# Nanobody variants against a bacterial short-chain dehydrogenase

A tyrosine on one of the target's helices marks this binding site, which runs across helical surface and into a neighbouring loop. The target is a bacterial protein of the short-chain dehydrogenase family, and the binder is a nanobody (VHH). All structures and effects on binding described here came from computer prediction, not from experiment.

Target sequence: MSKVILITGASSGMGLETAKLLAQEGHKVYAGARRIERMESLRSLGIIPVQMDVTNRENNQKIVDQIIADAGRIDVLINNAGFGLYGPVEDVPLDDAQYQFDVNLFGLAHLTQIVLPYMRQQKSGRIINTSSMGGKIYTPLGAWYHATKHALEGWSDCLRIETKPFNIQVVLVEPGGIKTEFGDVVGKQLQKYYDSSAYQKQMDPYLRMMADPKAMDNATEPIVLARVFVEAVNSKNPKRRYVKGSMAKPLMFIRKWLGDGTFEFIINRAFG

Starting nanobody: EVQLVESGGGLVQAGGSLRLSCVASGIDISDHILAWYRQPPGNERDWVATILLRLKAYADSVKGRFTVSRDNAKNTLYLQMNSLEPEDTATYYCWDQRVKIWGQGTLVTVSS

Modelled complex:
Amino acid sequence: MSKVILITGASSGMGLETAKLLAQEGHKVYAGARRIERMESLRSLGIIPVQMDVTNRENNQKIVDQIIADAGRIDVLINNAGFGLYGPVEDVPLDDAQYQFDVNLFGLAHLTQIVLPYMRQQKSGRIINTSSMGGKIYTPLGAWYHATKHALEGWSDCLRIETKPFNIQVVLVEPGGIKTEFGDVVGKQLQKYYDSSAYQKQMDPYLRMMADPKAMDNATEPIVLARVFVEAVNSKNPKRRYVKGSMAKPLMFIRKWLGDGTFEFIINRAFG
Amino acid sequence: EVQLVESGGGLVQAGGSLRLSCVASGIDISDHILAWYRQPPGNERDWVATILLRLKAYADSVKGRFTVSRDNAKNTLYLQMNSLEPEDTATYYCWDQRVKIWGQGTLVTVSS
């Protein structure tokens, strides 16, 4: 039987590819993003675009109400909306850091709060949260971003225990390096701080990596991650975590099993 | 058609200077991540410099000697190379990260 699925961050990248694959399998897919015009062509694939900003609590309620009115249920919530804010801890304004938390954690938390009563009444549901290898490891200039993803890891683990009695699963997807517009966005973010920053030398490796043709060749295509999301949706007994993408498994293994000293040695060479 | 065309290479004595140009056509490069690479004879391409807006980064081997810049009005990327050494001998390429294209290269030969 087809499932009723809400996916956020669906206008590009792995969110878009995931929405397409799920619709192709016959699921009823509500695809949420801030700019709905990028998604209007998806209607021809049977996907229902919804204009959605996860930080807007009234909007979140309106969209869930719409889905319940249209379909009577929500079977899967894919919390994929998010972004990376890079910069030295010292230089990033706290309002910007707060906004990143508002998107990457509190927005999806609010949306989950709205959806959970329906899933609890159904005695059936699945919440799939897009984390990152950055939820397990760390890099220079990524502190605020990594903080949101580390927080999401712990938050999701707690939620998984709480919801198990209601037959609701909570799954983390932990992508590695993916071919996206991320590099352009990070570069423009670093420019804000570059001229006045004490950390200029640490920004230079990011510019080199963003312009590296081999880095783009080695980055994982969004469709590869989309297939992981489809597996997470379709599995009867999903894994707690799915790790996929460039460098994710090796770096996470090194930090977990070889310790912070070895991990930082490797990171310093990659970013030095 | 989108193209990058390098020019300005040639033969120069050690200690000399050259300015390389990379002219873009068919695209506006003003907010692209652009890079210079070089390929020494018989070797792989090595990163030289990157520019994004006002941000500039350089390989250690060229810091203080090379300067990357961009003229948006001419849609052109530059590499000013000073204090050239024989080790700088290579074919120099420009790279546009957004459209994923290379120029055809311009040869720089530095004699001792």

Numbering is sequential along each chain, and every residue numbered above 112 belongs to the target. Each variant was made from, and compared with, the parent sequence, meaning the best design up to that point.

## 1. T50L + L52P + L55Y

In the binder's CDR2, T50 lay against target L207 and A211, L52 against G187, and L55 among L190, Q191, Y194 and L207. Predicted affinity fell sharply, and the parent stayed. No reliable binding pose emerged. Added bulk or proline's rigid backbone may have disrupted the loop's fit, but the causes could not be separated.

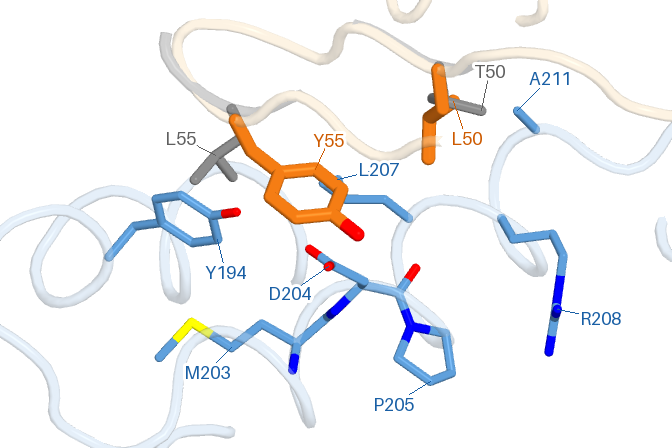
L55Y and T50L overlaid on the parent's pose near target Y194, L207 and A211, with old side chains gray, new ones orange and target residues blue. Dashes in these pictures mark polar contacts in a single prediction; the text follows the consensus of the predictions, so the two can differ.

## 2. L52F

L52 rested on target G187. Phenylalanine was predicted to strengthen binding and was carried forward. F52 touched both G187 and K188, although binder D31 lost its salt bridge to K188. Glycine leaves a flat patch on a helix, which the ring probably covered better than leucine.

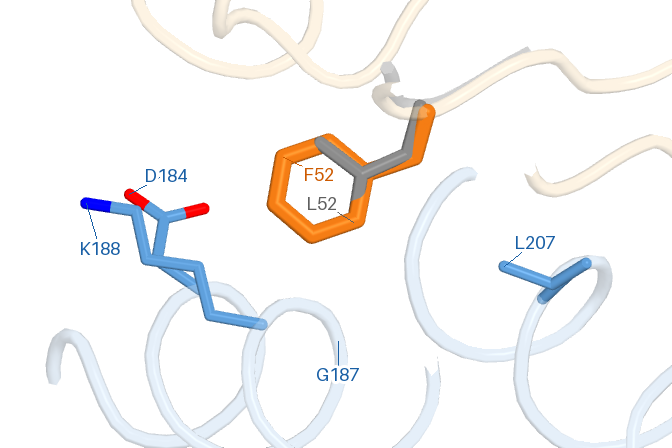
L52F beside target D184, G187, K188 and L207.

## 3. L55M

L55 nestled among target L190, Q191, Y194 and L207. Predicted affinity rose with methionine, which joined the parent sequence. M55 kept those neighbours and also reached G187, suggesting that a flexible, unbranched chain suited this largely hydrophobic pocket.

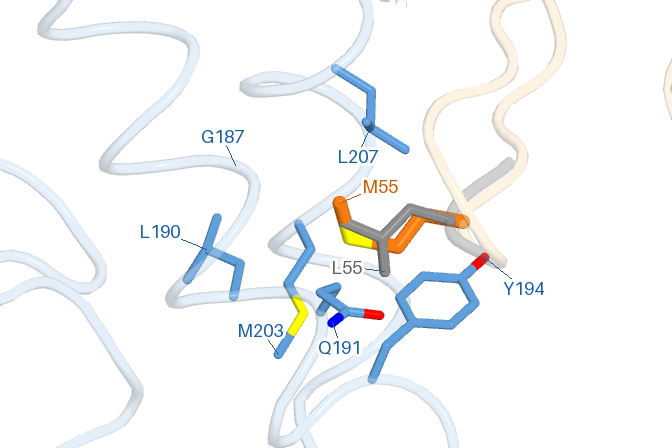
L55M among target G187, L190, Q191, Y194 and L207.

## 4. R98S

R98, in CDR3, formed a salt bridge with target D184. Serine was predicted to be harmless but no improvement, so arginine stayed. S98 made no lasting contact, while binder F52 gained contact with M210 and binder Q97 with A211. Either the bridge contributed little or these contacts made up for it.

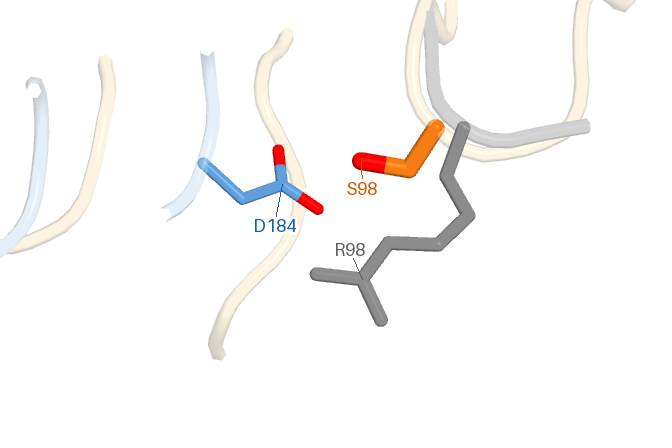
R98S near target D184.

## 5. R54K + K56T + Y58H

In CDR2, R54 hydrogen-bonded to the backbone and side chain of target Q191 and formed a salt bridge with D195. The backbone of K56 hydrogen-bonded to Y194, and Y58 had no regular partner. Predicted binding was stronger, and all three substitutions were kept.

K54 retained the salt bridge and lay against Q191 and D195. T56 preserved the backbone bond, and H58 made no stable contact. Framework K63 gained a salt bridge to target D204, which may have helped, though no single substitution could be credited.

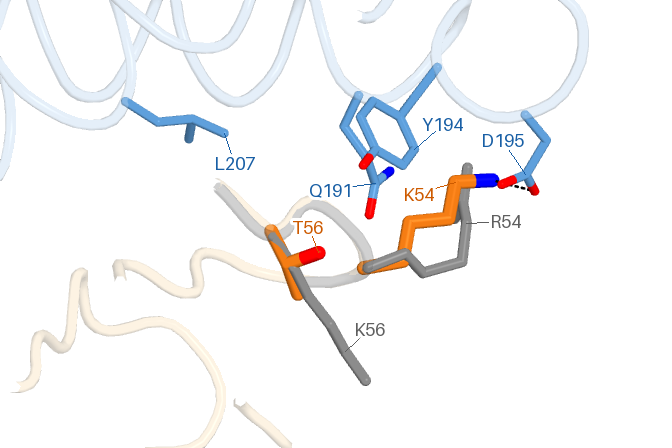
R54K and K56T with target Q191, Y194, D195 and L207.

## 6. A57I

A57, in CDR2, sat against target D204 and L207. Isoleucine was expected to hurt badly and was dropped. I57 additionally touched R208 and binder F52 reached L207, but the K63–D204 salt bridge disappeared. Despite the extra contacts, the larger side chain probably crowded a close-fitting spot.

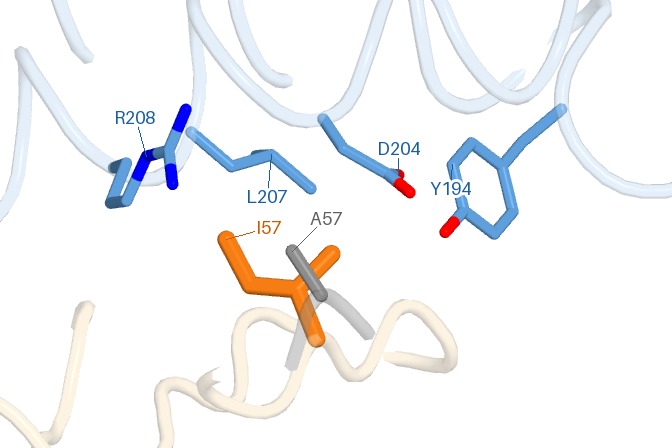
A57I facing target D204, L207 and R208.

## 7. L53F + T56I + K100I

L53, in CDR2, touched target K188 and Q191, the T56 backbone bonded to Y194, and K100, in CDR3, rested on M216. The combination was predicted to weaken binding and was discarded.

F53 touched only Q191, I56 kept the backbone bond, and I100 just grazed M216. Binder W95 gained packing against A211, but the K54–Q191, M55–G187 and K63–D204 contacts were lost. This suggested a broad loosening that could not be traced to one substitution.

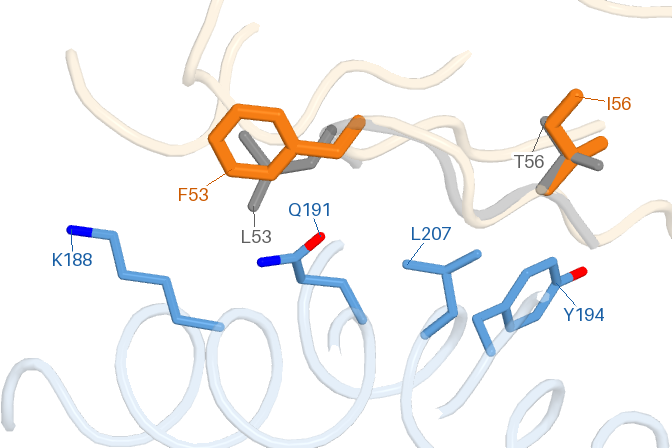
T56I and L53F near target K188, Q191, Y194 and L207.

## 8. F52D + L53G + T56K

F52 covered target G187 and K188, L53 touched K188 and Q191, and T56 bonded to Y194 through its backbone. Predicted affinity fell, leaving the parent in place.

D52 hydrogen-bonded to Q191, G53 hardly reached that residue, and K56 kept the backbone bond. The K54–Q191 and K100–M216 contacts also vanished. The new polar bonds probably could not repay the lost hydrophobic cover.

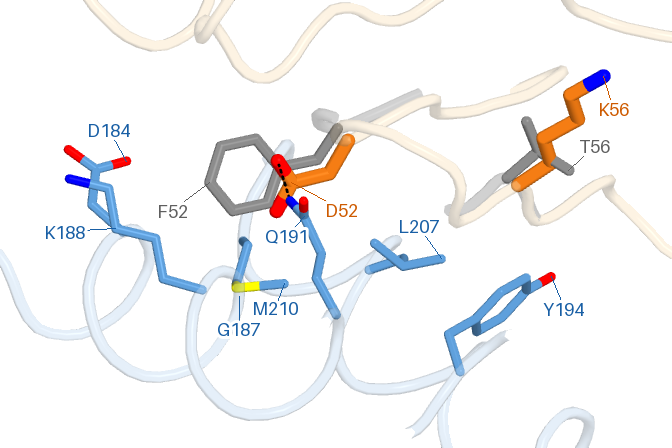
F52D and T56K near target G187, K188, Q191 and Y194.

## 9. F52Y + L53M + T56S

These substitutions again replaced the residues facing target G187 and K188 (F52), K188 and Q191 (L53), and Y194 (T56). Predicted binding was about the same, and the parent stayed.

Y52 covered the same patch as phenylalanine and S56 kept the backbone bond, while M53 only brushed Q191 and binder K100 left M216. Retaining a ring at position 52 may have preserved the fit.

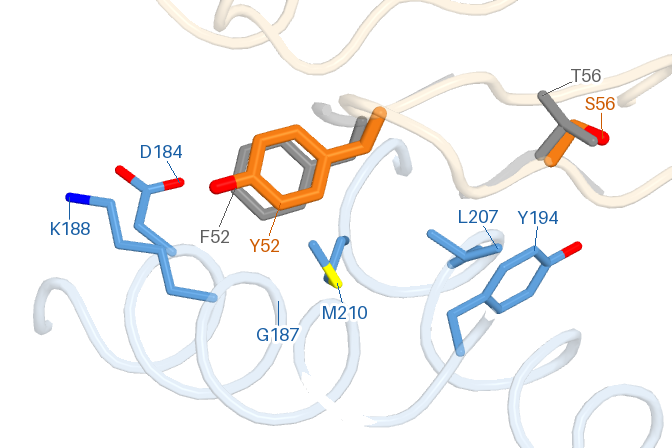
F52Y and T56S near target G187, K188 and Y194.

## 10. M55F

M55 occupied the pocket formed by target G187, L190, Q191, Y194 and L207. Phenylalanine was predicted to be very harmful and was not kept. The binder could no longer be placed with confidence, suggesting that a rigid ring was too bulky where leucine and methionine had fitted.

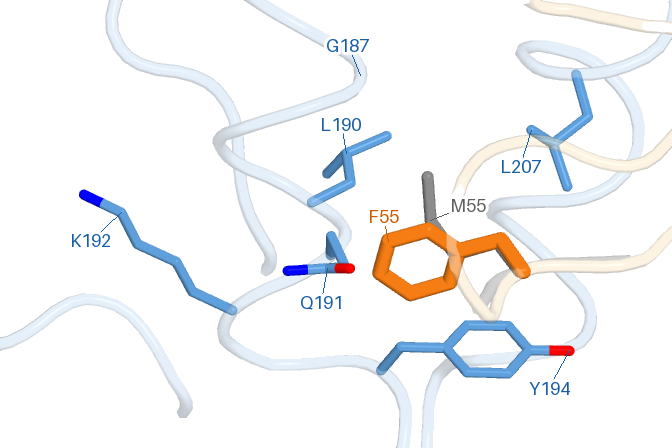
M55F overlaid on the parent's pose among target L190, Q191, Y194 and L207.

## 11. L53Y

L53 lay across target K188 and Q191. Tyrosine left predicted affinity essentially unchanged and was not adopted. Y53 touched only Q191, and binder K54 lost its packing against that residue. The position seemed to have room for a ring but no use for it.

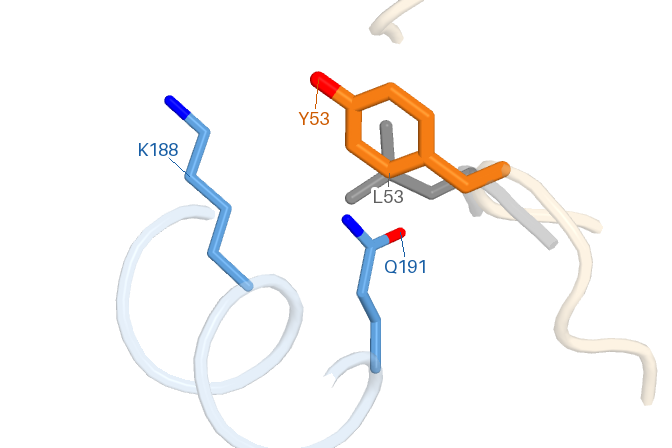
L53Y beside target K188 and Q191.

## 12. I33W

I33, in CDR1, contacted target M210 and A211. Tryptophan was expected neither to help nor to hurt, so isoleucine stayed.

W33 spread over G183, G187, L207 and M210, hydrogen-bonding to D184 and the G183 backbone. Binder Q97 gained contact with M210 and A211, but W95, in CDR3, lost its hydrogen bond to the A211 backbone. Gains and losses may have cancelled.

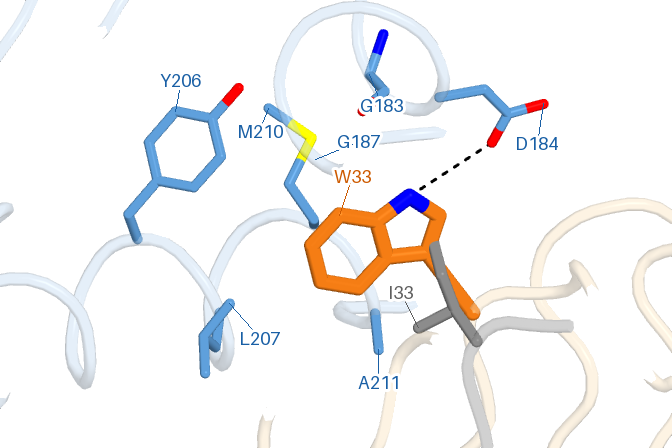
I33W with target G183, D184, G187, L207, M210 and A211.

## 13. A57V

A57 fitted against target D204 and L207. Predicted binding was weaker with valine, and alanine remained. V57 kept both neighbours but, as with isoleucine, binder F52 reached L207 and the K63–D204 bridge broke. The penalty was smaller than for isoleucine, consistent with crowding that grew with side-chain size.

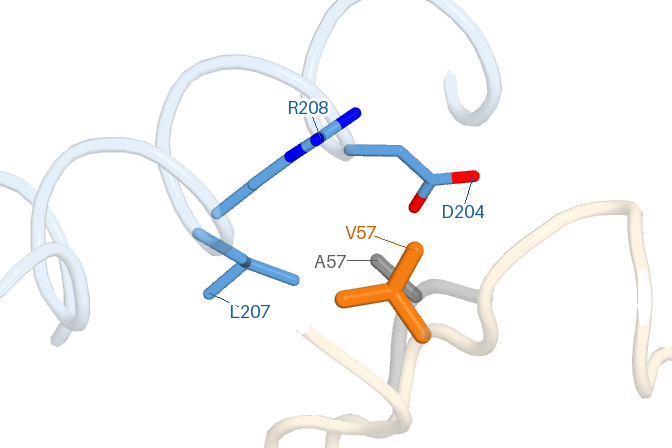
A57V facing target D204, L207 and R208.

## 14. F52Y + L53W + Q97F

F52 lay on target G187 and K188, L53 touched K188 and Q191, and Q97, in CDR3, skimmed D184 and M210. Predicted affinity dropped steeply, and the variant was set aside. It gave no dependable pose. Since Y52 had been tolerated in variant 9, W53, F97 or the combined bulk was the likelier cause.

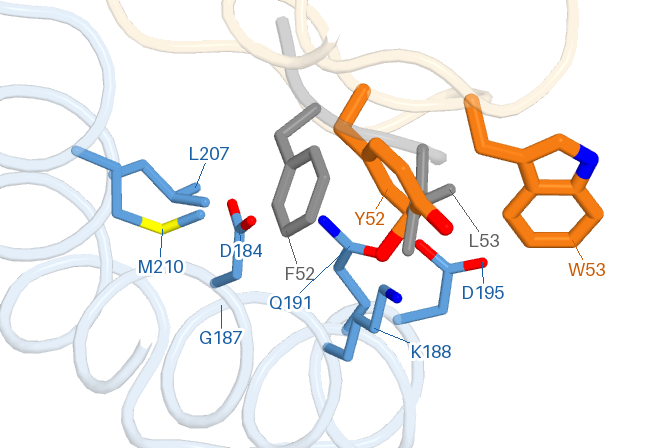
F52Y and L53W near target G187, K188, Q191 and D195.

## 15. K100Y

K100 leaned on target M216. Tyrosine made no appreciable difference to predicted binding, so lysine stayed. Y100 kept that contact and added hydrogen bonds to the P213 backbone and to both the backbone and side chain of D217. Why these brought no gain was unclear from the contacts.

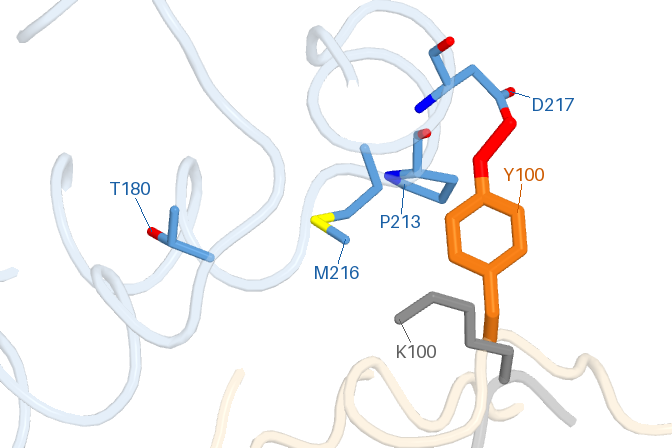
K100Y beside target P213, M216 and D217.

## 16. T50L + L53N + M55Y

T50 met target L207 and A211, L53 touched K188 and Q191, and M55 filled the pocket beside Y194. The set was predicted to weaken binding severely and was discarded. No trustworthy pose was found. After M55F, the ring at position 55 was the leading suspect, although neither T50L nor L53N was tested alone.

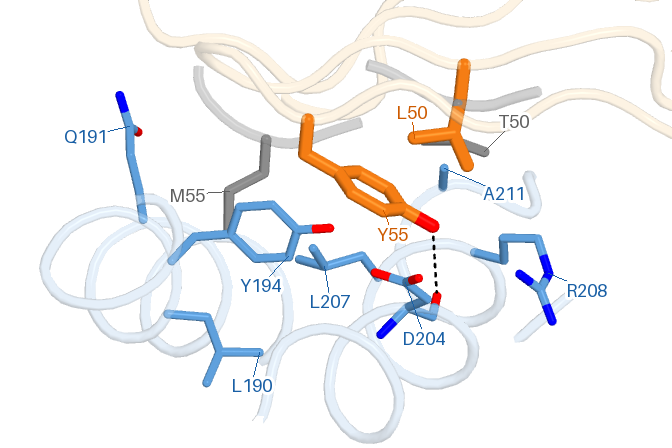
M55Y and T50L near target L190, Y194, L207 and A211.

## The final design

The best design was variant 5, carrying L52F + R54K + L55M + K56T + Y58H. Its predicted binding was much stronger than that of the starting nanobody, with moderate confidence in the modelled interface.

Final sequence: EVQLVESGGGLVQAGGSLRLSCVASGIDISDHILAWYRQPPGNERDWVATIFLKMTAHADSVKGRFTVSRDNAKNTLYLQMNSLEPEDTATYYCWDQRVKIWGQGTLVTVSS

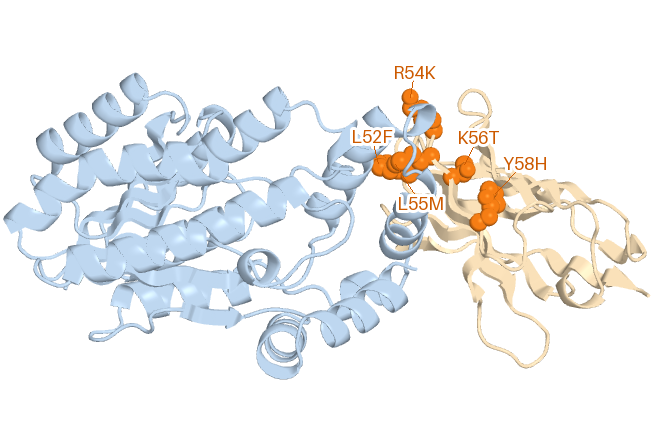
The final complex, with the target pale blue, the binder pale orange and side chains that differ from the start as orange spheres.

## What this target wants from a binder

The predictions favored a close fit between CDR2 and the target's helices. That meant phenylalanine at binder position 52 over G187 and K188, flexible methionine at 55 beside L190 and Y194, and small alanine at 57 against D204 and L207. The best model also paired binder K54 with D195 and K63 with D204. Position 56 bonded to Y194 through its backbone with every side chain seen there.

At the target's loop end, binder Y37 and W95 hydrogen-bonded to the A211 backbone and, with W102, enclosed P213, while W47 rested on helical R208. These residues were never varied. Positions 33, 53, 98 and 100 each tolerated a single substitution without predicted gain.

The predictions argued against rings at 55, larger branched side chains at 57 and, less certainly, stripping hydrophobic cover from 52 and 53 together. Extra contacts alone were no guarantee of stronger predicted binding.